Client: The target is a bacterial PqqD family protein: MVGLIKKEFERRKGLSPDILRRARPVRNPVVESEAIENGVVLRAPLDSQPRPWLAKLARKMKLPETRTFELEAVGATVWELCDGKRTFGGIADELRKRYKMNRLEAEASLTAFLQTLTQRRLITMLLPKEEKKR

The starting antibody Fv is: VH: EVKLEESGGGLVQPGGSMKLSCAASGFSSSDITMDWVRQSPEKGLEWVAEIVILWDFTATNYAESVKGRFTISRDDSRSVVYLQMNNLKPEDTGIYYCTGRNFVYWGQGTTLTVSS VL: DIVLTQSPASLAVSLGQRATISCRASESLLFEGKNFLNWFQQKAGQPPKFLIYAASKLHSGVPARFSGSGSGTDFSLIIHPVEEDDTAVYFCQQTYSNPITFGGGTKLEIK

The predicted pose of the binder on its target:
């Protein structure tokens, strides 16, 4: 597991904690996954569409055509829970249940991990729409 | 947040040299393509140079008008791209932009003026 | 070198109406089913802003009133409905082959 610096109070482009808690992470559909003994291997496309000359050259040289990421068992669980239906809060509650974490620990760890997945463009955070109720 | 910042522009006499820098922050990708594009009223937007980094592969390419005079390079230890410009000519005058990830991200530009 | 010819050079459109900007390439930009043509918006004193890639795909955060169409050598940028904030110069760009080239630009004004 990648141990990340967790900066829960680090300002994240103006998002409030209430908005983040109701956000729904969703796996990007172009990311392929393969189960392994204690986790999952993710394969994502390169960041941008290669220009034709580079695409041709990369194939000739047999350069990797995808970015590869390996997640440990807990990360693989989070990955599966990023279904676009569960909120951040719901995922945090599931982690507390499965791994006997308190709320602060679960939310801090999940925040850092989802930020990493988002930065790597492996997931998208679906923000809640205009909230009409209190 | 992805941010590109150019620096190093200014006034220089014909035949002189100048080195531009492009500092990239917020990039986390190992597959980086960076380009220099310049803009002038006379010629509009004009591609100048590219540096491609894909895994261990690295390549550079140049516009014909600058080939042999300009060199694009990267500092291996940081996300900084350079454009070394030698034997400068008045037609090199313009705003120089650093652009990344296949022209998705652009800096604010740095102005080069080549004049007597 | 691939020449990109934009038309018109300038265009005045009433608020809320449709603006159509043409870009014609001297060679086909199609490679493996994809068109290597981008569209940019540039406002005075600012760098170009990436709008559309692969002729018709909207970059994240670009309003849905922007759209692109065309394939091969003939491409269009469509803005509908036009808003005051759309006053700018618009450029097409090909990334099919080196040297990478841009169109001459189309100035859009809201009358």

How does it sit?

Consultant: All structures and outcomes here come from predicted interfaces, not measurements. Numbering runs sequentially along each chain; residues without "heavy" or "light" are the target's. Heavy D35 and heavy E50 form salt bridges with R51, while heavy CDR-H2 lies against L46, W53, L54, L57 and L63. Light F31 and light F36 meet P52, and light E32 pairs with R59. This design is our initial reference.

Client: What about heavy D31E + light I100R? The aspartate has no steady contact; the isoleucine rests against R51.

Consultant: It scores below the reference, with no reliable pose. Putting arginine beside R51 may cause repulsion, though neither swap is tested alone.

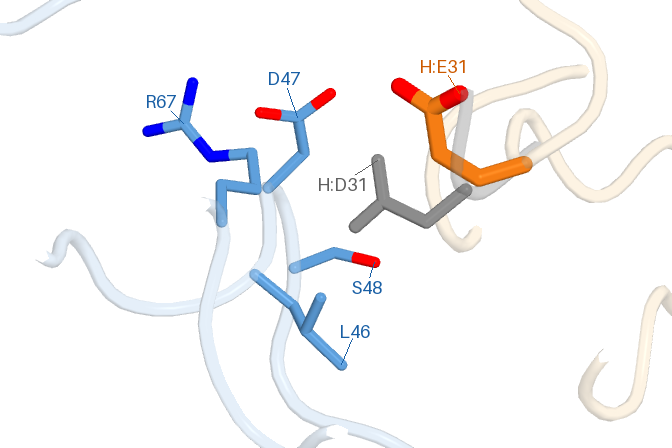
Heavy D31E overlaid on the reference pose near D47 and R67, with old side chain gray, new orange and target blue. Only one of the repeated predictions is pictured each time, with dashes for its possible hydrogen bonds; the description keeps to bonds found in a majority of the models.

Client: Heavy S30D + heavy L54Y? The serine has no lasting partner, and the leucine touches L63.

Consultant: This outperforms in silico and becomes the reference. Heavy D30 bridges to R67 and R120. Heavy Y54 contacts L46, L54, A58 and L63 and hydrogen-bonds to P64's backbone. Charge pairing and fuller packing could both contribute.

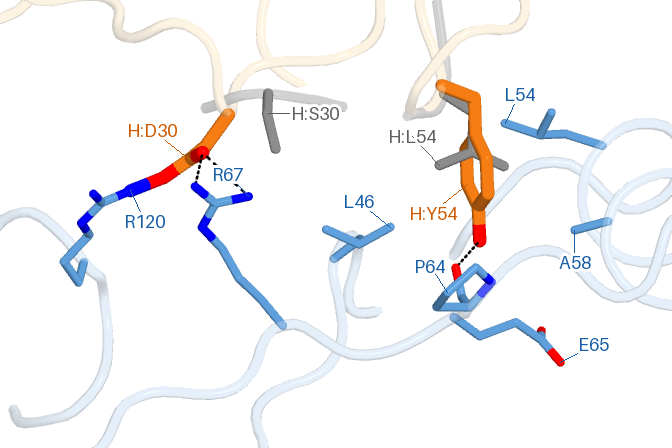
Heavy S30D + heavy L54Y with L46, L54, P64, R67 and R120.

Client: Light F36W + light S60N? The phenylalanine meets Q49 and P52; the serine makes no steady contact.

Consultant: The variant scores level, so the reference stays. Tryptophan adds P50, but light K34 loses a hydrogen bond to S48, perhaps offsetting that. The asparagine finds no partner.

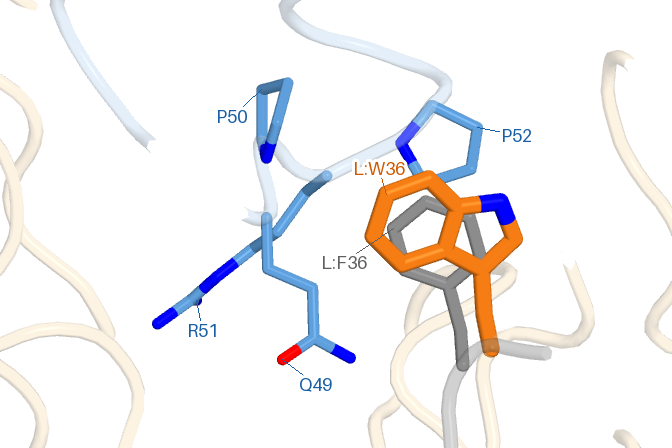
Light F36W beside Q49, P50 and P52.

Client: Heavy F57Y + light K34R? The ring touches L57, and the lysine bonds to S48's backbone.

Consultant: Scores are about even, and neither is kept. Tyrosine adds M61 and arginine adds Q49, but these conservative swaps seem mostly to preserve existing interactions.

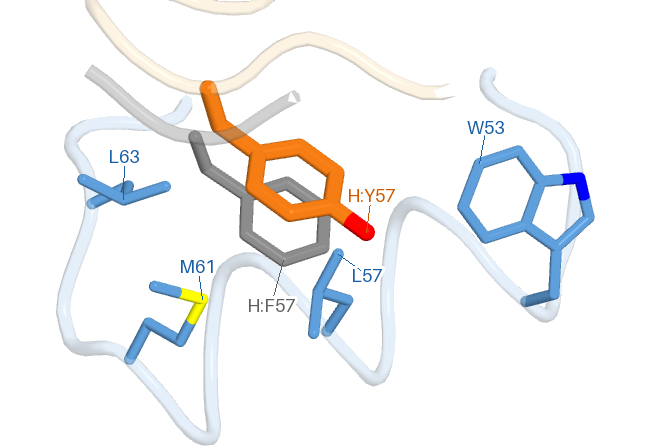
Heavy F57Y near L57 and M61.

Client: Heavy F57L + light T95Y? The phenylalanine lies on L57; the threonine grazes R51 and P52.

Consultant: It ties with the reference, which stands. Leucine still reaches L57. Tyrosine hydrogen-bonds to Q49 while light F36 loses that residue, possibly an even trade.

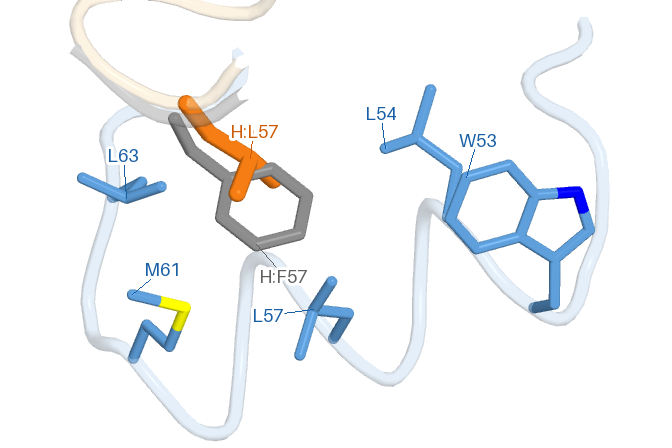
Heavy F57L near L54, L57 and M61.

Client: Heavy D30P + heavy F57L + heavy N102Y? These positions currently pair with R67 and R120, touch L57, and hydrogen-bond to D47, Q49 and R51, respectively.

Consultant: That scores far below, without a dependable pose. Leucine was tolerated before, so suspicion falls on proline removing salt bridges and constraining the loop, or tyrosine crowding a polar site.

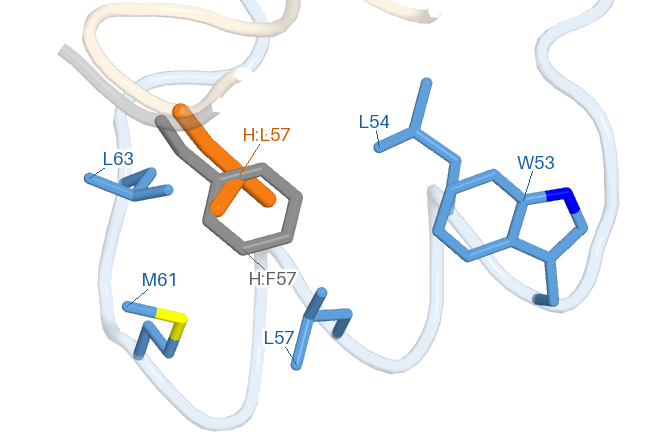
Heavy F57L overlaid on the reference pose near L57 and M61.

Client: Heavy R101D + heavy N102G? The arginine sits against like-charged R121; the asparagine has those same hydrogen bonds.

Consultant: The pair scores above the reference and replaces it. Heavy D101 bridges to R121 and hydrogen-bonds to S48, despite nearby D47. Glycine makes little contact. Heavy CDR-H1 gains Q119 and R121, although heavy D30 loses its salt bridges. Turning repulsion into attraction plausibly helps, and glycine may make room.

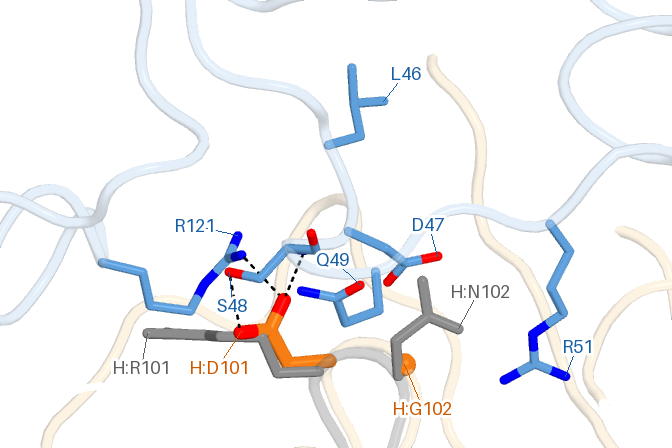
Heavy R101D + heavy N102G near D47, S48, R51 and R121, with the old binder overlaid on the new pose.

Client: Heavy F57Y + light N98Y? The phenylalanine contacts L57 and M61; the asparagine skims W53.

Consultant: It underperforms in silico. Light Y98 packs against and hydrogen-bonds to W53, while heavy Y57 drops M61 and heavy W55 loses R67. Those losses may outweigh the gain.

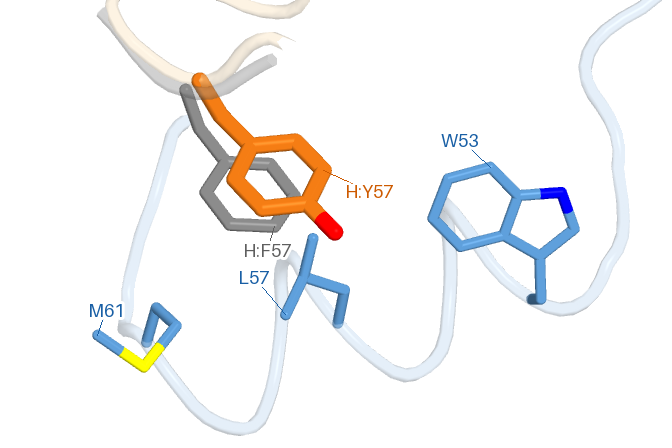
Heavy F57Y beside W53, L57 and M61.

Client: Heavy Y54F + light F31K? The tyrosine fills the leucine patch and bonds to P64; the phenylalanine meets P52 and K56.

Consultant: The score falls far below the reference, and no trustworthy pose emerges. One swap removes a hydrogen-bonding hydroxyl; the other puts positive charge near K56. Either could be responsible.

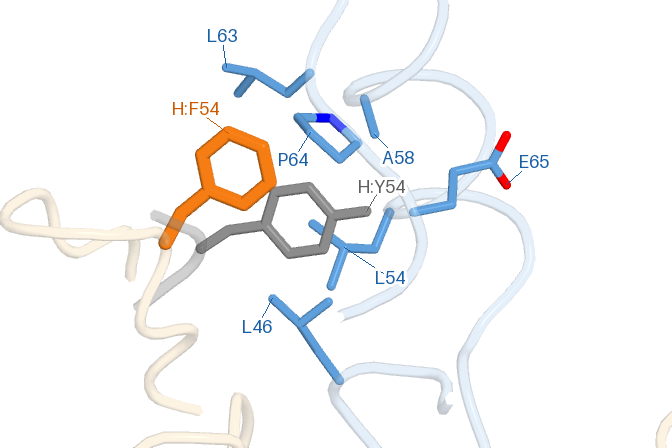
Heavy Y54F overlaid on the reference pose among L46, L54, L63 and P64.

Client: Heavy D35Y + heavy E50V + heavy D101H? The first two acids pair with R51, the third with R121.

Consultant: This underperforms badly in silico, leaving the pose unresolved. Stripping three acids from two arginines is the likely cause, though their shares cannot be separated.

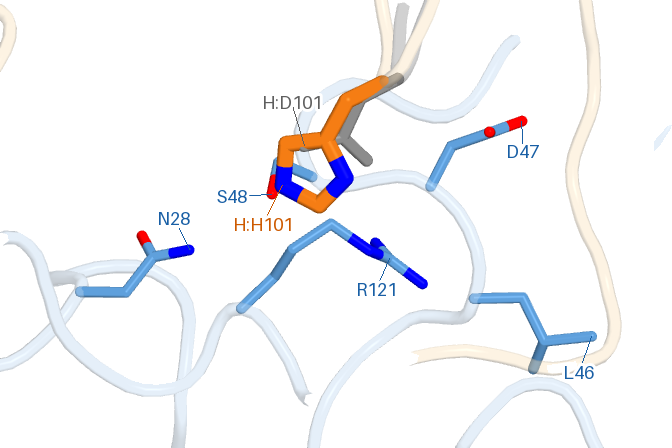
Heavy D101H overlaid on the reference pose near D47, S48 and R121.

Client: Heavy G102Q + light Y53F? Glycine brushes D47, Q49 and R51; tyrosine contacts V30 and Q49.

Consultant: It scores below the reference. Glutamine hydrogen-bonds to D47 and R51, and phenylalanine adds P29, but heavy T33 loses R51 and light F50 loses Q49. The larger side chain may displace its neighbours.

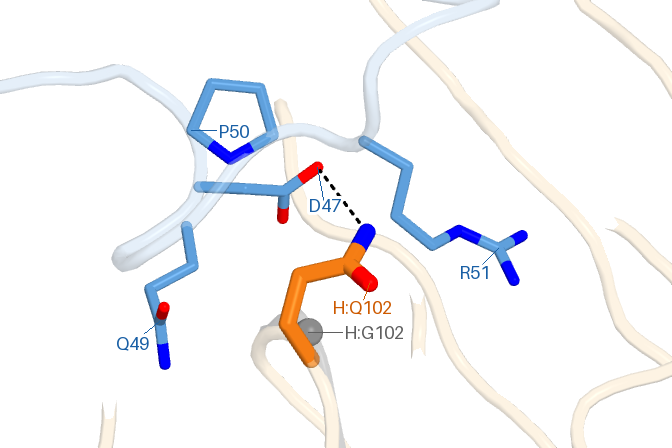
Heavy G102Q among D47, Q49 and R51.

Client: Heavy F57Y + light S60N? The ring touches L57 and M61; the serine now hovers near V26, R27 and P29.

Consultant: Together they outperform in silico, giving a new reference. Light N60 contacts V26 and hydrogen-bonds to N28 and R27's backbone. Heavy Y57 trades M61 for L63, and heavy Y54 shifts toward D47. Asparagine had no partner earlier, so its value probably depends on this loop being within reach.

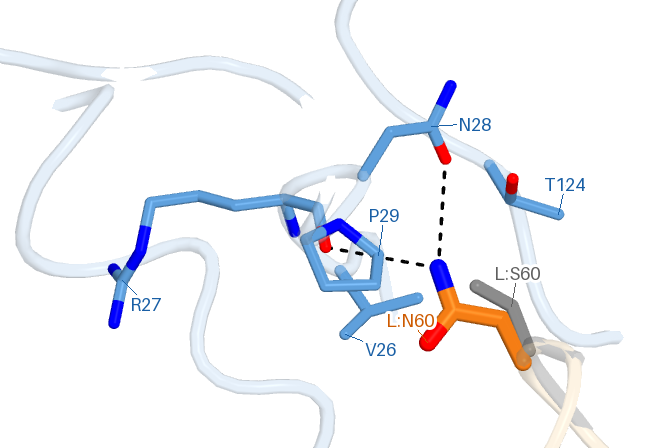
Light S60N beside V26, R27 and N28.

Client: Heavy S28T + light F36W? The serine's backbone bonds to Q119 and R121; the phenylalanine rests on P52.

Consultant: The score is essentially unchanged, as is the reference. Threonine keeps Q119 and tryptophan keeps P52, so the extra bulk apparently adds little.

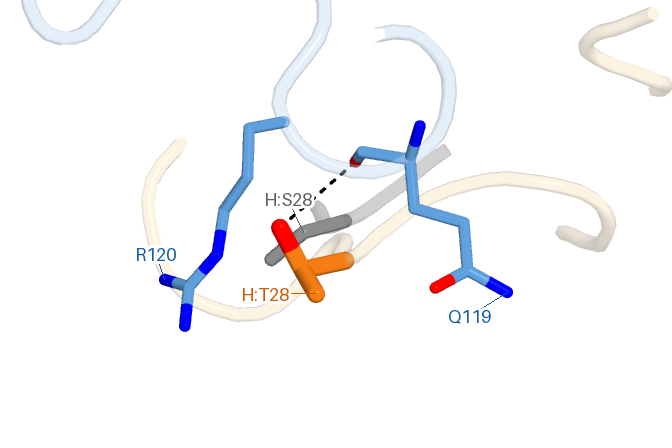
Heavy S28T near Q119 and R120.

Client: Light E32V + light S97K? Glutamate pairs with R59; serine has no regular partner.

Consultant: This scores far below the reference. Neither new residue holds a contact, the pose moves, and heavy D31 loses R67. The missing R59 salt bridge may matter, as may added positive charge facing a basic target.

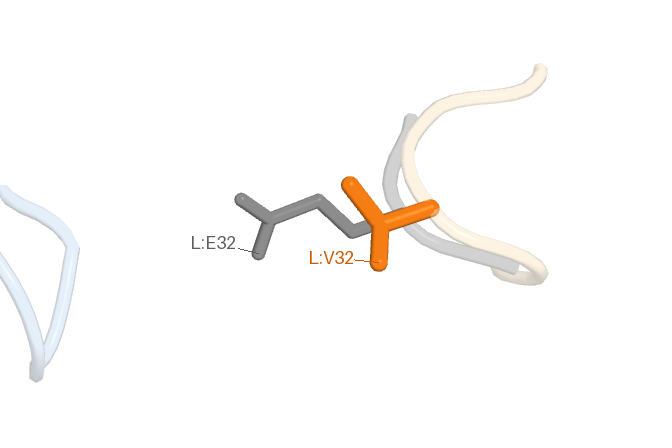
Light E32V, with the old binder overlaid on the new pose and no target residue near enough to draw.

Client: Light K34R + light F36W + light H59A? Only the phenylalanine has a steady contact, with P52.

Consultant: The trio scores above the reference and is carried forward. Arginine hydrogen-bonds to Q49, tryptophan spans P50 and P52, and alanine touches nothing consistently. Heavy D31 also gains R120. The first two swaps appeared in level-scoring variants, so the benefit may lie in the combination or in an indirect effect of alanine.

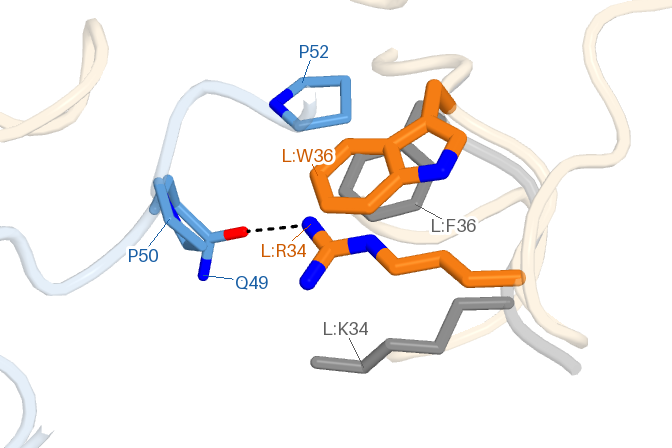
Light K34R + light F36W with Q49, P50 and P52.

Client: Heavy D31Q + heavy D101Y + light Y96L? Heavy D31 pairs with R67, R120 and R121, heavy D101 holds S48 and R121, and light Y96 grazes P52.

Consultant: It underperforms by a wide margin in silico. The pose shifts: glutamine meets L46, tyrosine lies against D47 and R121, and leucine touches P52. That packing probably cannot replace the salt bridges.

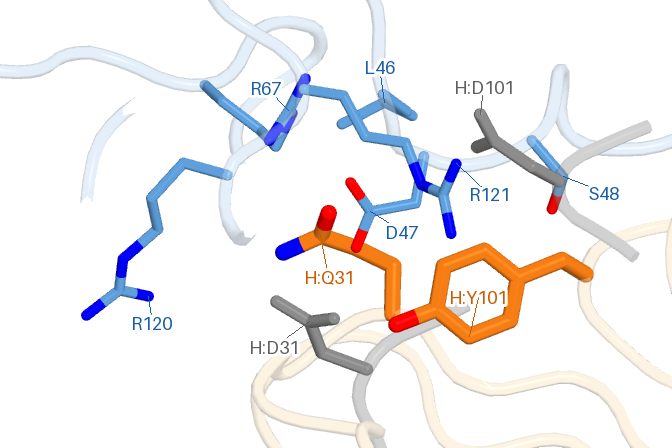
Heavy D31Q + heavy D101Y near L46, D47, R67, R120 and R121.

Client: Which design is best overall?

Consultant: The one combining heavy S30D + L54Y + F57Y + R101D + N102G with light K34R + F36W + H59A + S60N. It scores far above the start, with a confidently predicted interface: VH: EVKLEESGGGLVQPGGSMKLSCAASGFSSDDITMDWVRQSPEKGLEWVAEIVIYWDYTATNYAESVKGRFTISRDDSRSVVYLQMNNLKPEDTGIYYCTGDGFVYWGQGTTLTVSS VL: DIVLTQSPASLAVSLGQRATISCRASESLLFEGRNWLNWFQQKAGQPPKFLIYAASKLANGVPARFSGSGSGTDFSLIIHPVEEDDTAVYFCQQTYSNPITFGGGTKLEIK

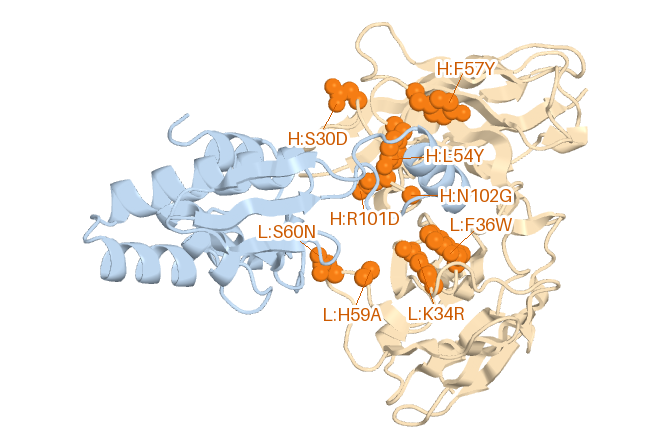
The final complex, target pale blue and binder pale orange, with changed side chains as orange spheres.

Client: What does this target want from a binder?

Consultant: The predictions favor acids facing its arginines: heavy D35 and heavy E50 at R51, heavy D31 at R67, R120 and R121, heavy D101 at R121, and light E32 at R59. They favor aromatics at heavy Y54 and heavy W55 against the leucine patch, with backbone bonds to P64, and at light F31 and light W36 against P52. Heavy position 57 is more forgiving. Polar partners suit the edges: heavy S28 at Q119, light R34 at Q49 and light N60 at R27.

Since swaps came in groups, individual credit remains uncertain. Still, the models argue against removing those acids, adding positive charge near R51 or K56, or enlarging heavy G102, even when a larger residue adds hydrogen bonds.